The target is a MafI family immunity protein from Enterobacteriaceae, or possibly one domain of it. The site is a mostly helical surface where acidic side chains surround a patch of aromatic and aliphatic ones.

Target sequence: MDIKYKEIEAKLFELIDMLKTCFTQTELDEVIEFIKYNEYGLALDTVIDIIIEEDKKINNDILNMMIKLSNIMNLDSESLNKKMIAYIL

The starting design is a helical minibinder of 89 residues: MSEEKEREIRRELKERRRELQAKLREIDENGSVEERVREIRKAYRQIVLSLMRYLFRKYGRDEELTRIIRSGLEDIREVVKERIEEIER

In silico complex, binder last:
């Protein structure tokens, strides 16, 4: 197993633990299902979309973890940050 | 593994590619660029989830099946990428 994928997976589960304060278990299960399928980018996309669609409010620790994940996966972290500003406590 | 299993996987990939393209045609062209891109990504995630659930329920989960499905999804990811590039142009 690629070490980078192990790191991404570990950080995604860390993010899931942090999100337990504002996501329902059904929402978390959908994210976990993508992790199970090794679709780590889709797992993060699901978190982003749930925050936006359900108007979730997140703290800076959650945002920082999402940005770390986005960077590790070579995704657009600046776009992520811009999208999430309206949802920070 | 078996030729019949591989033929079914390819059949399901073709079906899901067609379903994705139908979903993309349904996206409201009057939405903002950001809204339309989000809907495209959501449609793709729904397709991936539907495909993975169906095939893993039928054949059981293993790493080789996962790799075959993810490899077959590359063509579908290109459809998504090209559509997003058109919208963001």
């Amino acid at each position: 197993m690629d070490i980078k994928y192990k790191e991404i997976e570990a950080k995604l589960f860390e993010l899931i633990d942090m999100l337990k304060t504002c996501f329902t278990q059904t929402e978390l299960d959908e994210v976990i299902e993508f992790i199970k399928y090794n679709e780590y980018g889709l797992a993060l996309d699901t978190v982003i979309d749930i925050i936006i669609e359900e108007d979730k409010k997140i703290n800076n620790d959650i945002l920082n973890m999402m940005i770390k994940l986005s960077n590790i996966m070579n995704l657009d972290s600046e776009s992520l940050n811009k999208k999430m500003i309206a949802y920070i406590l | 593994m078996s030729e019949e299993k591989e033929r079914e996987i390819r059949r399901e990939l073709k079906e899901r590619r067609r379903e994705l393209q139908a979903k993309l045609r349904e996206i409201d062209e009057n939405g903002s660029v950001e809204e339309r891109v989000r809907e495209i990504r959501k449609a793709y995630r729904q397709i991936v989830l539907s495909l993975m659930r169906y095939l893993f329920r039928k054949y059981g989960r293993d790493e080789e099946l996962t790799r075959i499905i993810r490899s077959g999804l590359e063509d579908i990811r290109e459809v998504v990428k090209e559509r997003i590039e058109e919208i963001e142009r």

The binder meets the site mainly through its second helix. Its Arg38, Lys42, Arg45 and Arg53 form salt bridges with the target's Glu33, Asp49 and Glu53, while its Tyr44, Val48, Leu49, Met52 and Phe56 lie over the area around the target's Phe34, Tyr37 and Leu42. All structures and binding effects here are computational predictions rather than laboratory measurements. Changes always refer to binder positions, and each candidate is made from and compared with the running best, initially the starting design.

The first candidate changes the binder by R38K/K42M, and the predicted result is a large impairment of binding. In the starting design, both of these second-helix residues form salt bridges with the target's Glu53, and Arg38 also rests against its Asp49. Lysine keeps the charge at 38, whereas methionine removes it at 42. The candidate cannot be placed reliably on the target, and neither change can be blamed individually.

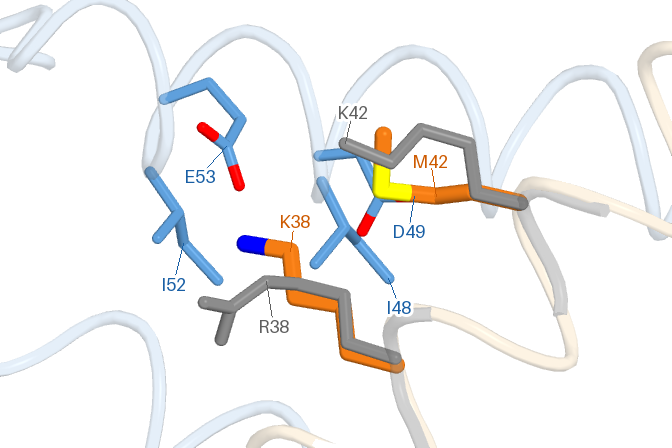
R38K/K42M laid onto the starting pose near the target's Asp49 and Glu53, with old side chains gray, new ones orange and target residues blue. Here and below, any dashes link polar atoms that lie close in one sampled model; the text counts only contacts that most of the models share.

For binding to the target, K42S is predicted to be detrimental. Serine is short and uncharged, so the salt bridge with the target's Glu53 disappears and no steady contact replaces it. The binder's Arg45 also loses its hydrogen bond to the target's Thr46. A long, positive side chain probably suits this acidic edge better.

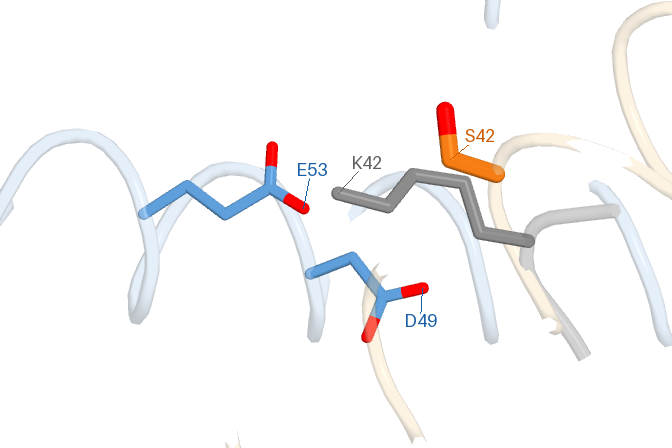
K42S beside the target's Asp49 and Glu53.

If L49V/R61E were made, binding would probably be severely compromised. The binder's Leu49 nestles among the target's Glu33, Phe34 and Tyr37, and Arg61, in the following loop, hydrogen-bonds to the backbone of the target's Lys36. Valine has less reach and glutamate reverses the charge. Either could be costly, but the pair yields no dependable pose to examine.

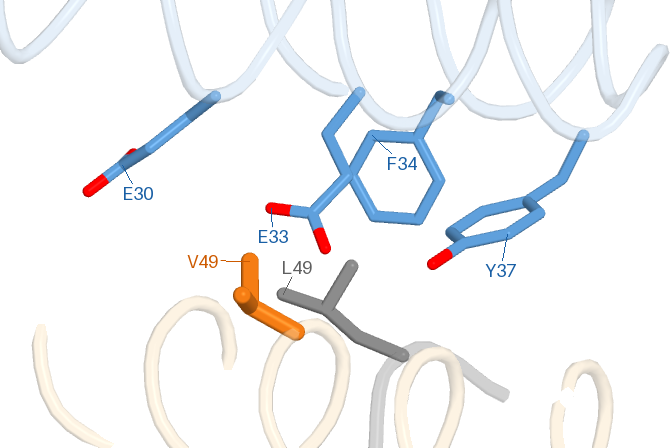
L49V with the target's Glu33, Phe34 and Tyr37.

Here is what R41H does in the model: it keeps affinity about the same. Arg41, on the second helix, sits near a like charge, the target's Lys83, and histidine makes no lasting contact. Any relief from repulsion appears too small to matter, so the starting design remains the running best.

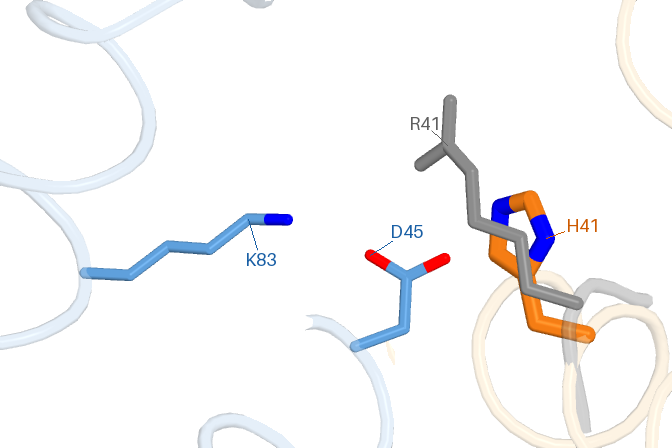
R41H near the target's Asp45 and Lys83.

The binder is next changed by R38Q/L49G, and a large impairment is predicted. Glutamine cannot form Arg38's salt bridge with the target's Glu53. Glycine removes the side chain that covers the target's Phe34 and Tyr37, and it tends to destabilize helices. No trustworthy pose emerges. Both candidates that shrink Leu49 fare badly, which suggests that its bulk matters, although each carries a second change.

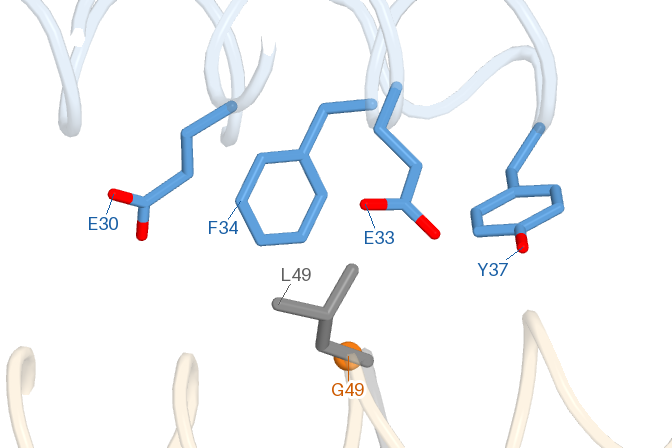
L49G laid onto the starting pose, facing the target's Glu33, Phe34 and Tyr37.

For predicted binding, E34K is neutral. The binder's Glu34, on the second helix, has no stable contact, and lysine only grazes the target's Ile52 and Glu53. The binder's Arg38 trades the target's Glu53 for Glu54, and its Arg45 picks up the target's Glu30, but this reshuffling brings no net benefit.

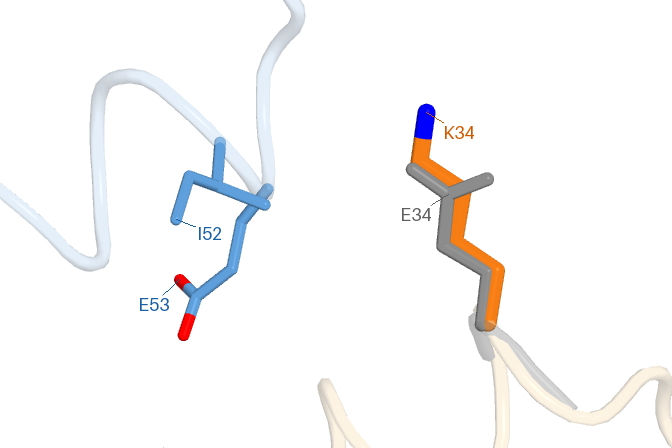
E34K near the target's Ile52 and Glu53, with the old binder laid onto the new pose.

With M52L/R61M, binding would probably be improved. On the second helix, Met52 lies against the target's Tyr37 and Glu39, whereas leucine meets Phe34 and Tyr37, a better match for a nonpolar side chain. In the loop, Met61 gives up arginine's hold on the target's Lys36 and also settles on Tyr37. Nearby, the binder's Arg45 gains a salt bridge with the target's Glu30, while Arg38 loses its bridge with Glu53. Fuller burial of the aromatic patch may explain the gain, though this candidate does not separate the two changes. It becomes the running best.

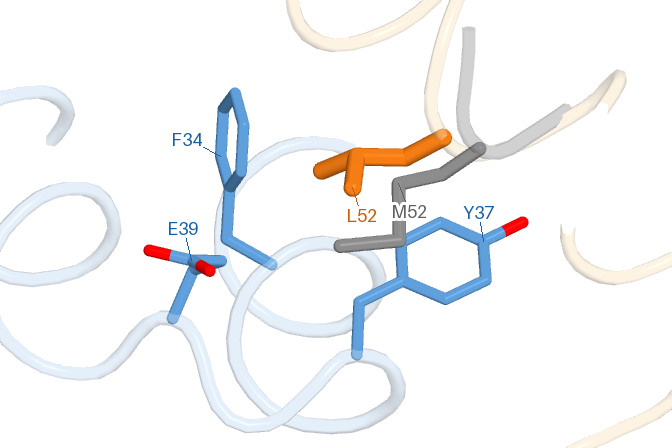
M52L with the target's Phe34, Tyr37 and Glu39.

In the model, Y44W/F56L lowers affinity sharply. Both second-helix positions keep their partners, with Trp44 on the target's Leu42 and Leu56 on its Tyr37, so the contacts do little to explain the drop. Tryptophan may be too bulky, or leucine may be a poor substitute for a flat ring against Tyr37.

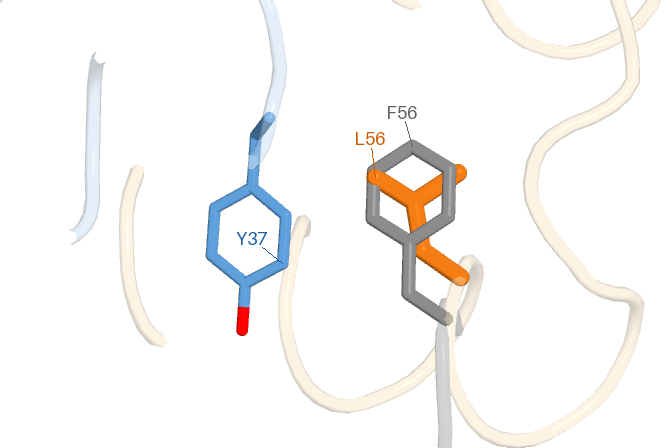
F56L against the target's Tyr37.

The binder is changed by F56Y, and the predicted consequence is enhanced binding. Tyrosine leans on the target's Tyr37 just as phenylalanine does, and no new hydrogen bond to the target appears. The reason is therefore uncertain, but tyrosine keeps the ring and adds a hydroxyl that may suit a partly exposed position. The running best now carries M52L/F56Y/R61M.

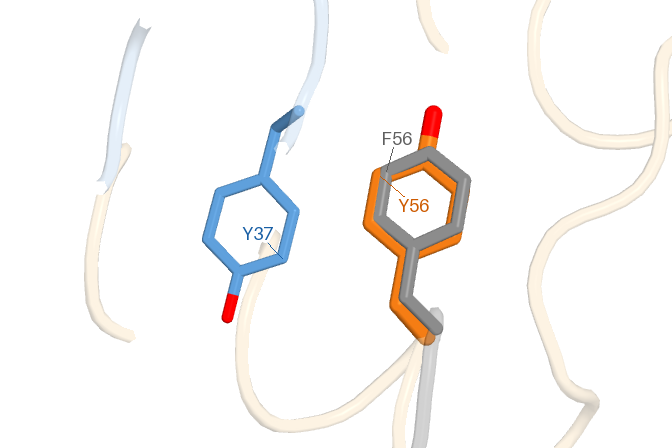
F56Y against the target's Tyr37.

For binding to the target, R45Y is predicted to be highly detrimental. In the running best, Arg45 reaches from the middle of the second helix to form salt bridges with the target's Glu30, Asp49 and Glu53, and also touches Thr46. Tyrosine lies against the target's Phe34 and Asp49 and hydrogen-bonds to the latter. A neutral ring apparently cannot replace a positive charge amid these carboxylates, even with a hydrogen bond of its own.

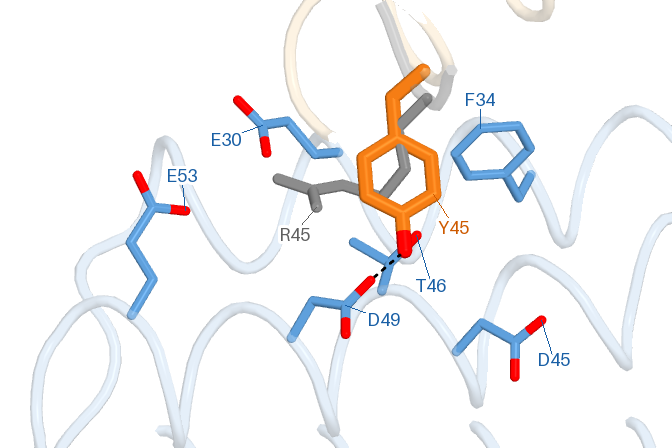
R45Y among the target's Glu30, Phe34, Asp49 and Glu53.

If L52M were made, restoring the original residue, binding would probably be badly compromised. Methionine returns to the target's Tyr37 and Glu39 and leaves Phe34, and the binder's Arg41 loses its contacts with the target's Asp45 and Asp49. This reversal isolates position 52 and shows that leucine matters in the current design, plausibly because its branched end fits against both aromatic rings.

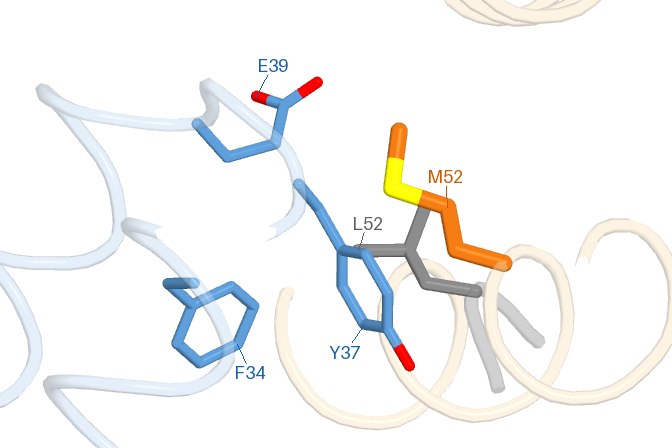
L52M with the target's Phe34, Tyr37 and Glu39.

Here is what R38I does to this binder: it raises predicted affinity. In the running best, Arg38 lies along the target's Ile52 and Glu53 without its original salt bridge. Isoleucine keeps the same neighbors, and a compact hydrophobic group probably suits Ile52 better than an unpaired charge does. The gain comes even though the binder's Arg41 loses a salt bridge with the target's Asp45. R38I joins the running best.

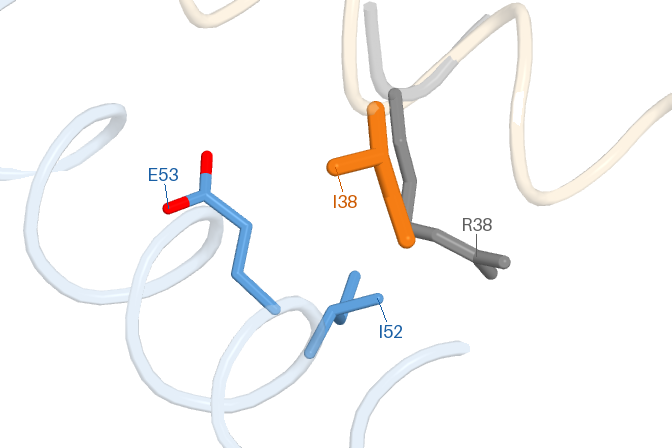
R38I against the target's Ile52 and Glu53.

The binder is changed by R45V, and what follows in the prediction is a large impairment. Valine has neither the length nor the charge to engage the target's Glu30, Asp49 and Glu53, and the model finds no convincing placement for the binder. With both a large and a small neutral replacement faring badly, arginine's charge looks like the essential feature.

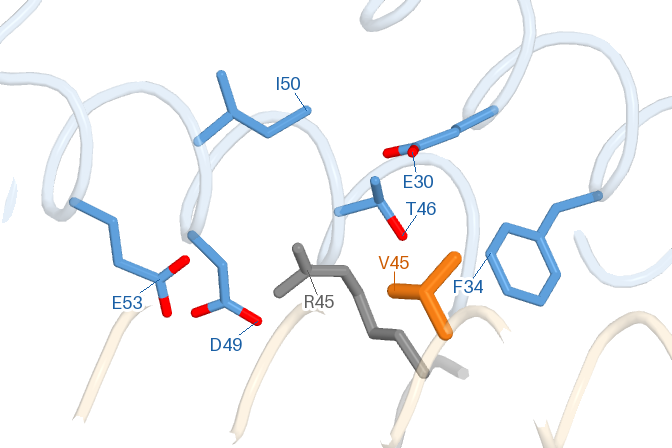
R45V with the target's Glu30, Asp49 and Glu53.

For binding to the target, T66I is expected to be neutral. Thr66, on the binder's third helix, has no consistent partner, and isoleucine merely brushes the target's Asn38. Extra hydrophobic surface seems to offer little at this polar rim.

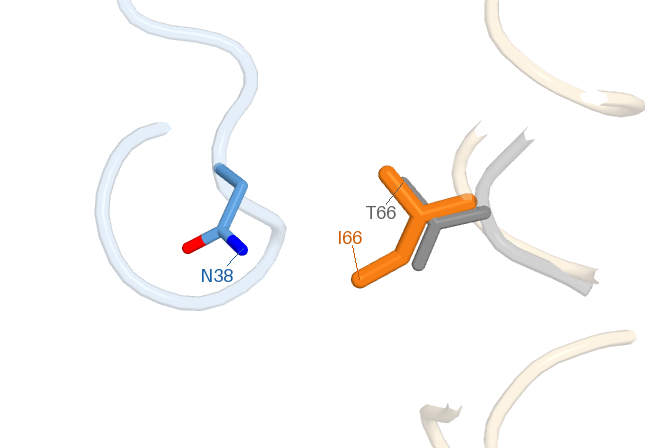
T66I near the target's Asn38.

If R36Q were made, binding would probably be almost untouched. Although position 36 is on the binder's second helix, neither arginine nor glutamine engages the target from there. This positive charge appears dispensable, even against an acidic site.

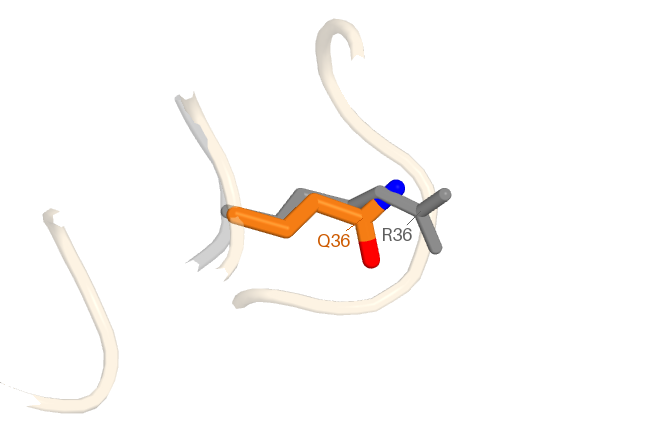
R36Q, with no target residue close enough to be drawn.

In the model, E6R/K58E leaves affinity essentially unchanged. These opposite charge reversals fall on the binder's first and second helices, and neither position has a steady target contact before or after. That probably explains why the pair is tolerated.

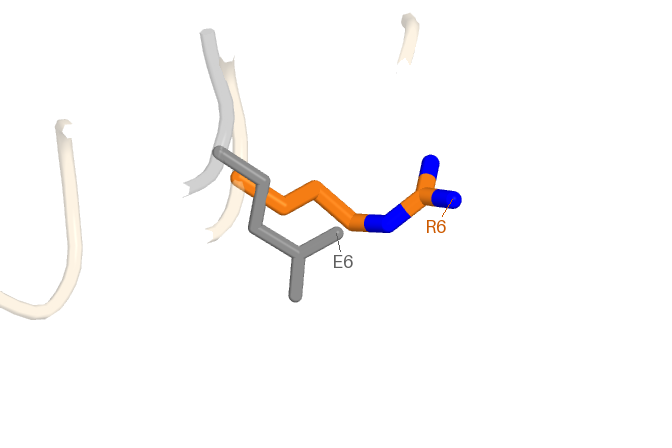
E6R, with no target residue near enough to appear.

The binder is changed by L51A, with no appreciable net effect on predicted binding. Leu51 is next in sequence to the binder's Leu52, but neither it nor alanine holds any contact with the target. Adjacent residues in a helix point in different directions, which can make their importance to an interface very different.

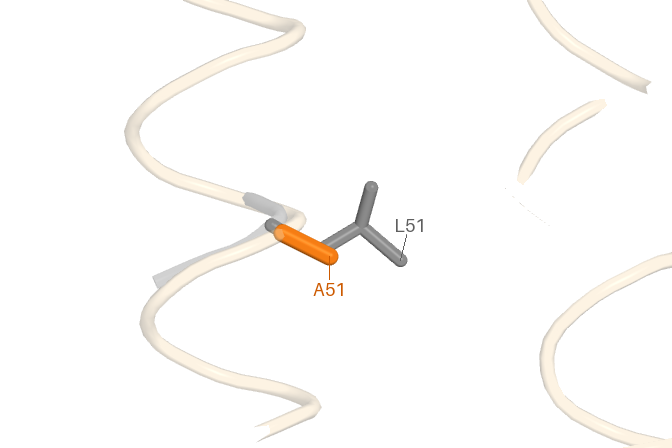
L51A, shown without any target residue in range.

For binding to the target, L73Y is predicted to be detrimental. Leu73, on the third helix, rests on the target's Glu39. Tyrosine keeps that contact, adds a hydrogen bond to Glu39 and reaches the target's Leu42. However, the binder's Tyr44 loses Leu42, and its Arg41 loses a salt bridge with the target's Asp49. The larger ring may displace better interactions than it adds, and the change is not kept.

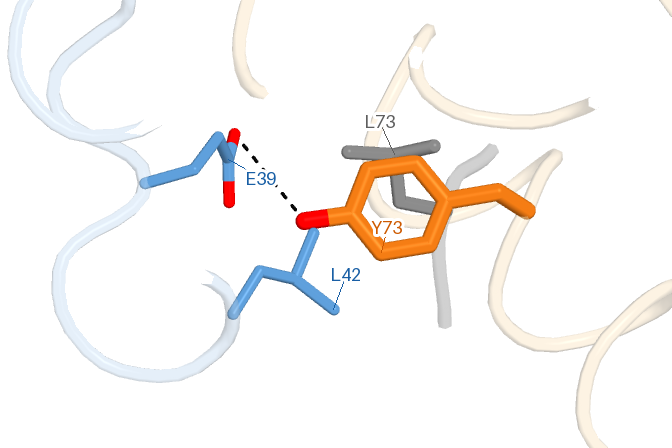
L73Y with the target's Glu39 and Leu42.

The best design overall carries R38I/M52L/F56Y/R61M. It is predicted to bind far better than the starting design, with a confidently modelled interface.

Final sequence: MSEEKEREIRRELKERRRELQAKLREIDENGSVEERVIEIRKAYRQIVLSLLRYLYRKYGMDEELTRIIRSGLEDIREVVKERIEEIER

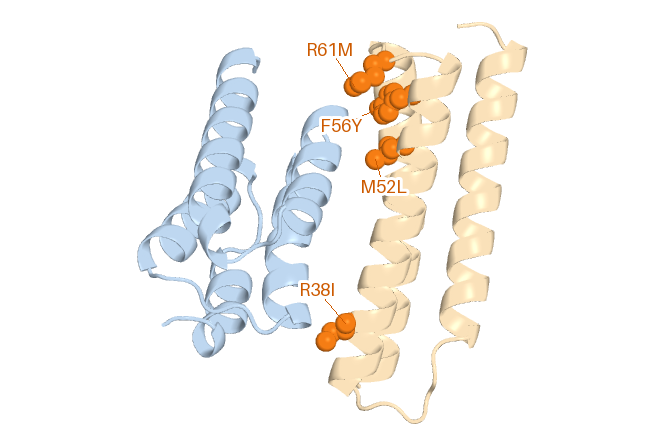
The whole final complex, with the target pale blue, the binder pale orange and side chains that differ from the start as orange spheres.

For this target, the predictions favor a helix that puts positive charge into the acidic cluster and closely fitted nonpolar side chains over the aromatic patch. Binder position 45 needs arginine's reach and charge for the target's Glu30, Asp49 and Glu53. Lysine is preferred to serine at 42, and the binder's Arg41 and Arg53 pair with the target's Asp49 and Glu33, though neither is shown to be essential. Over the target's Phe34 and Tyr37, the preferred binder residues are leucine at 52 and tyrosine at 56, supported by Leu49 and Met61, whose individual contributions are not isolated. Isoleucine at 38 suits the target's Ile52, while the binder's Tyr44 and Leu73 cover the target's Leu42 and Glu39.

The changes to avoid are neutral residues at binder position 45, methionine at 52, serine at 42 and tyrosine at 73. Smaller residues at 49 and the Y44W/F56L pair also look risky. Changes at the rim or away from the site make little difference, and an added hydrogen bond is not favored when it costs existing packing or salt bridges.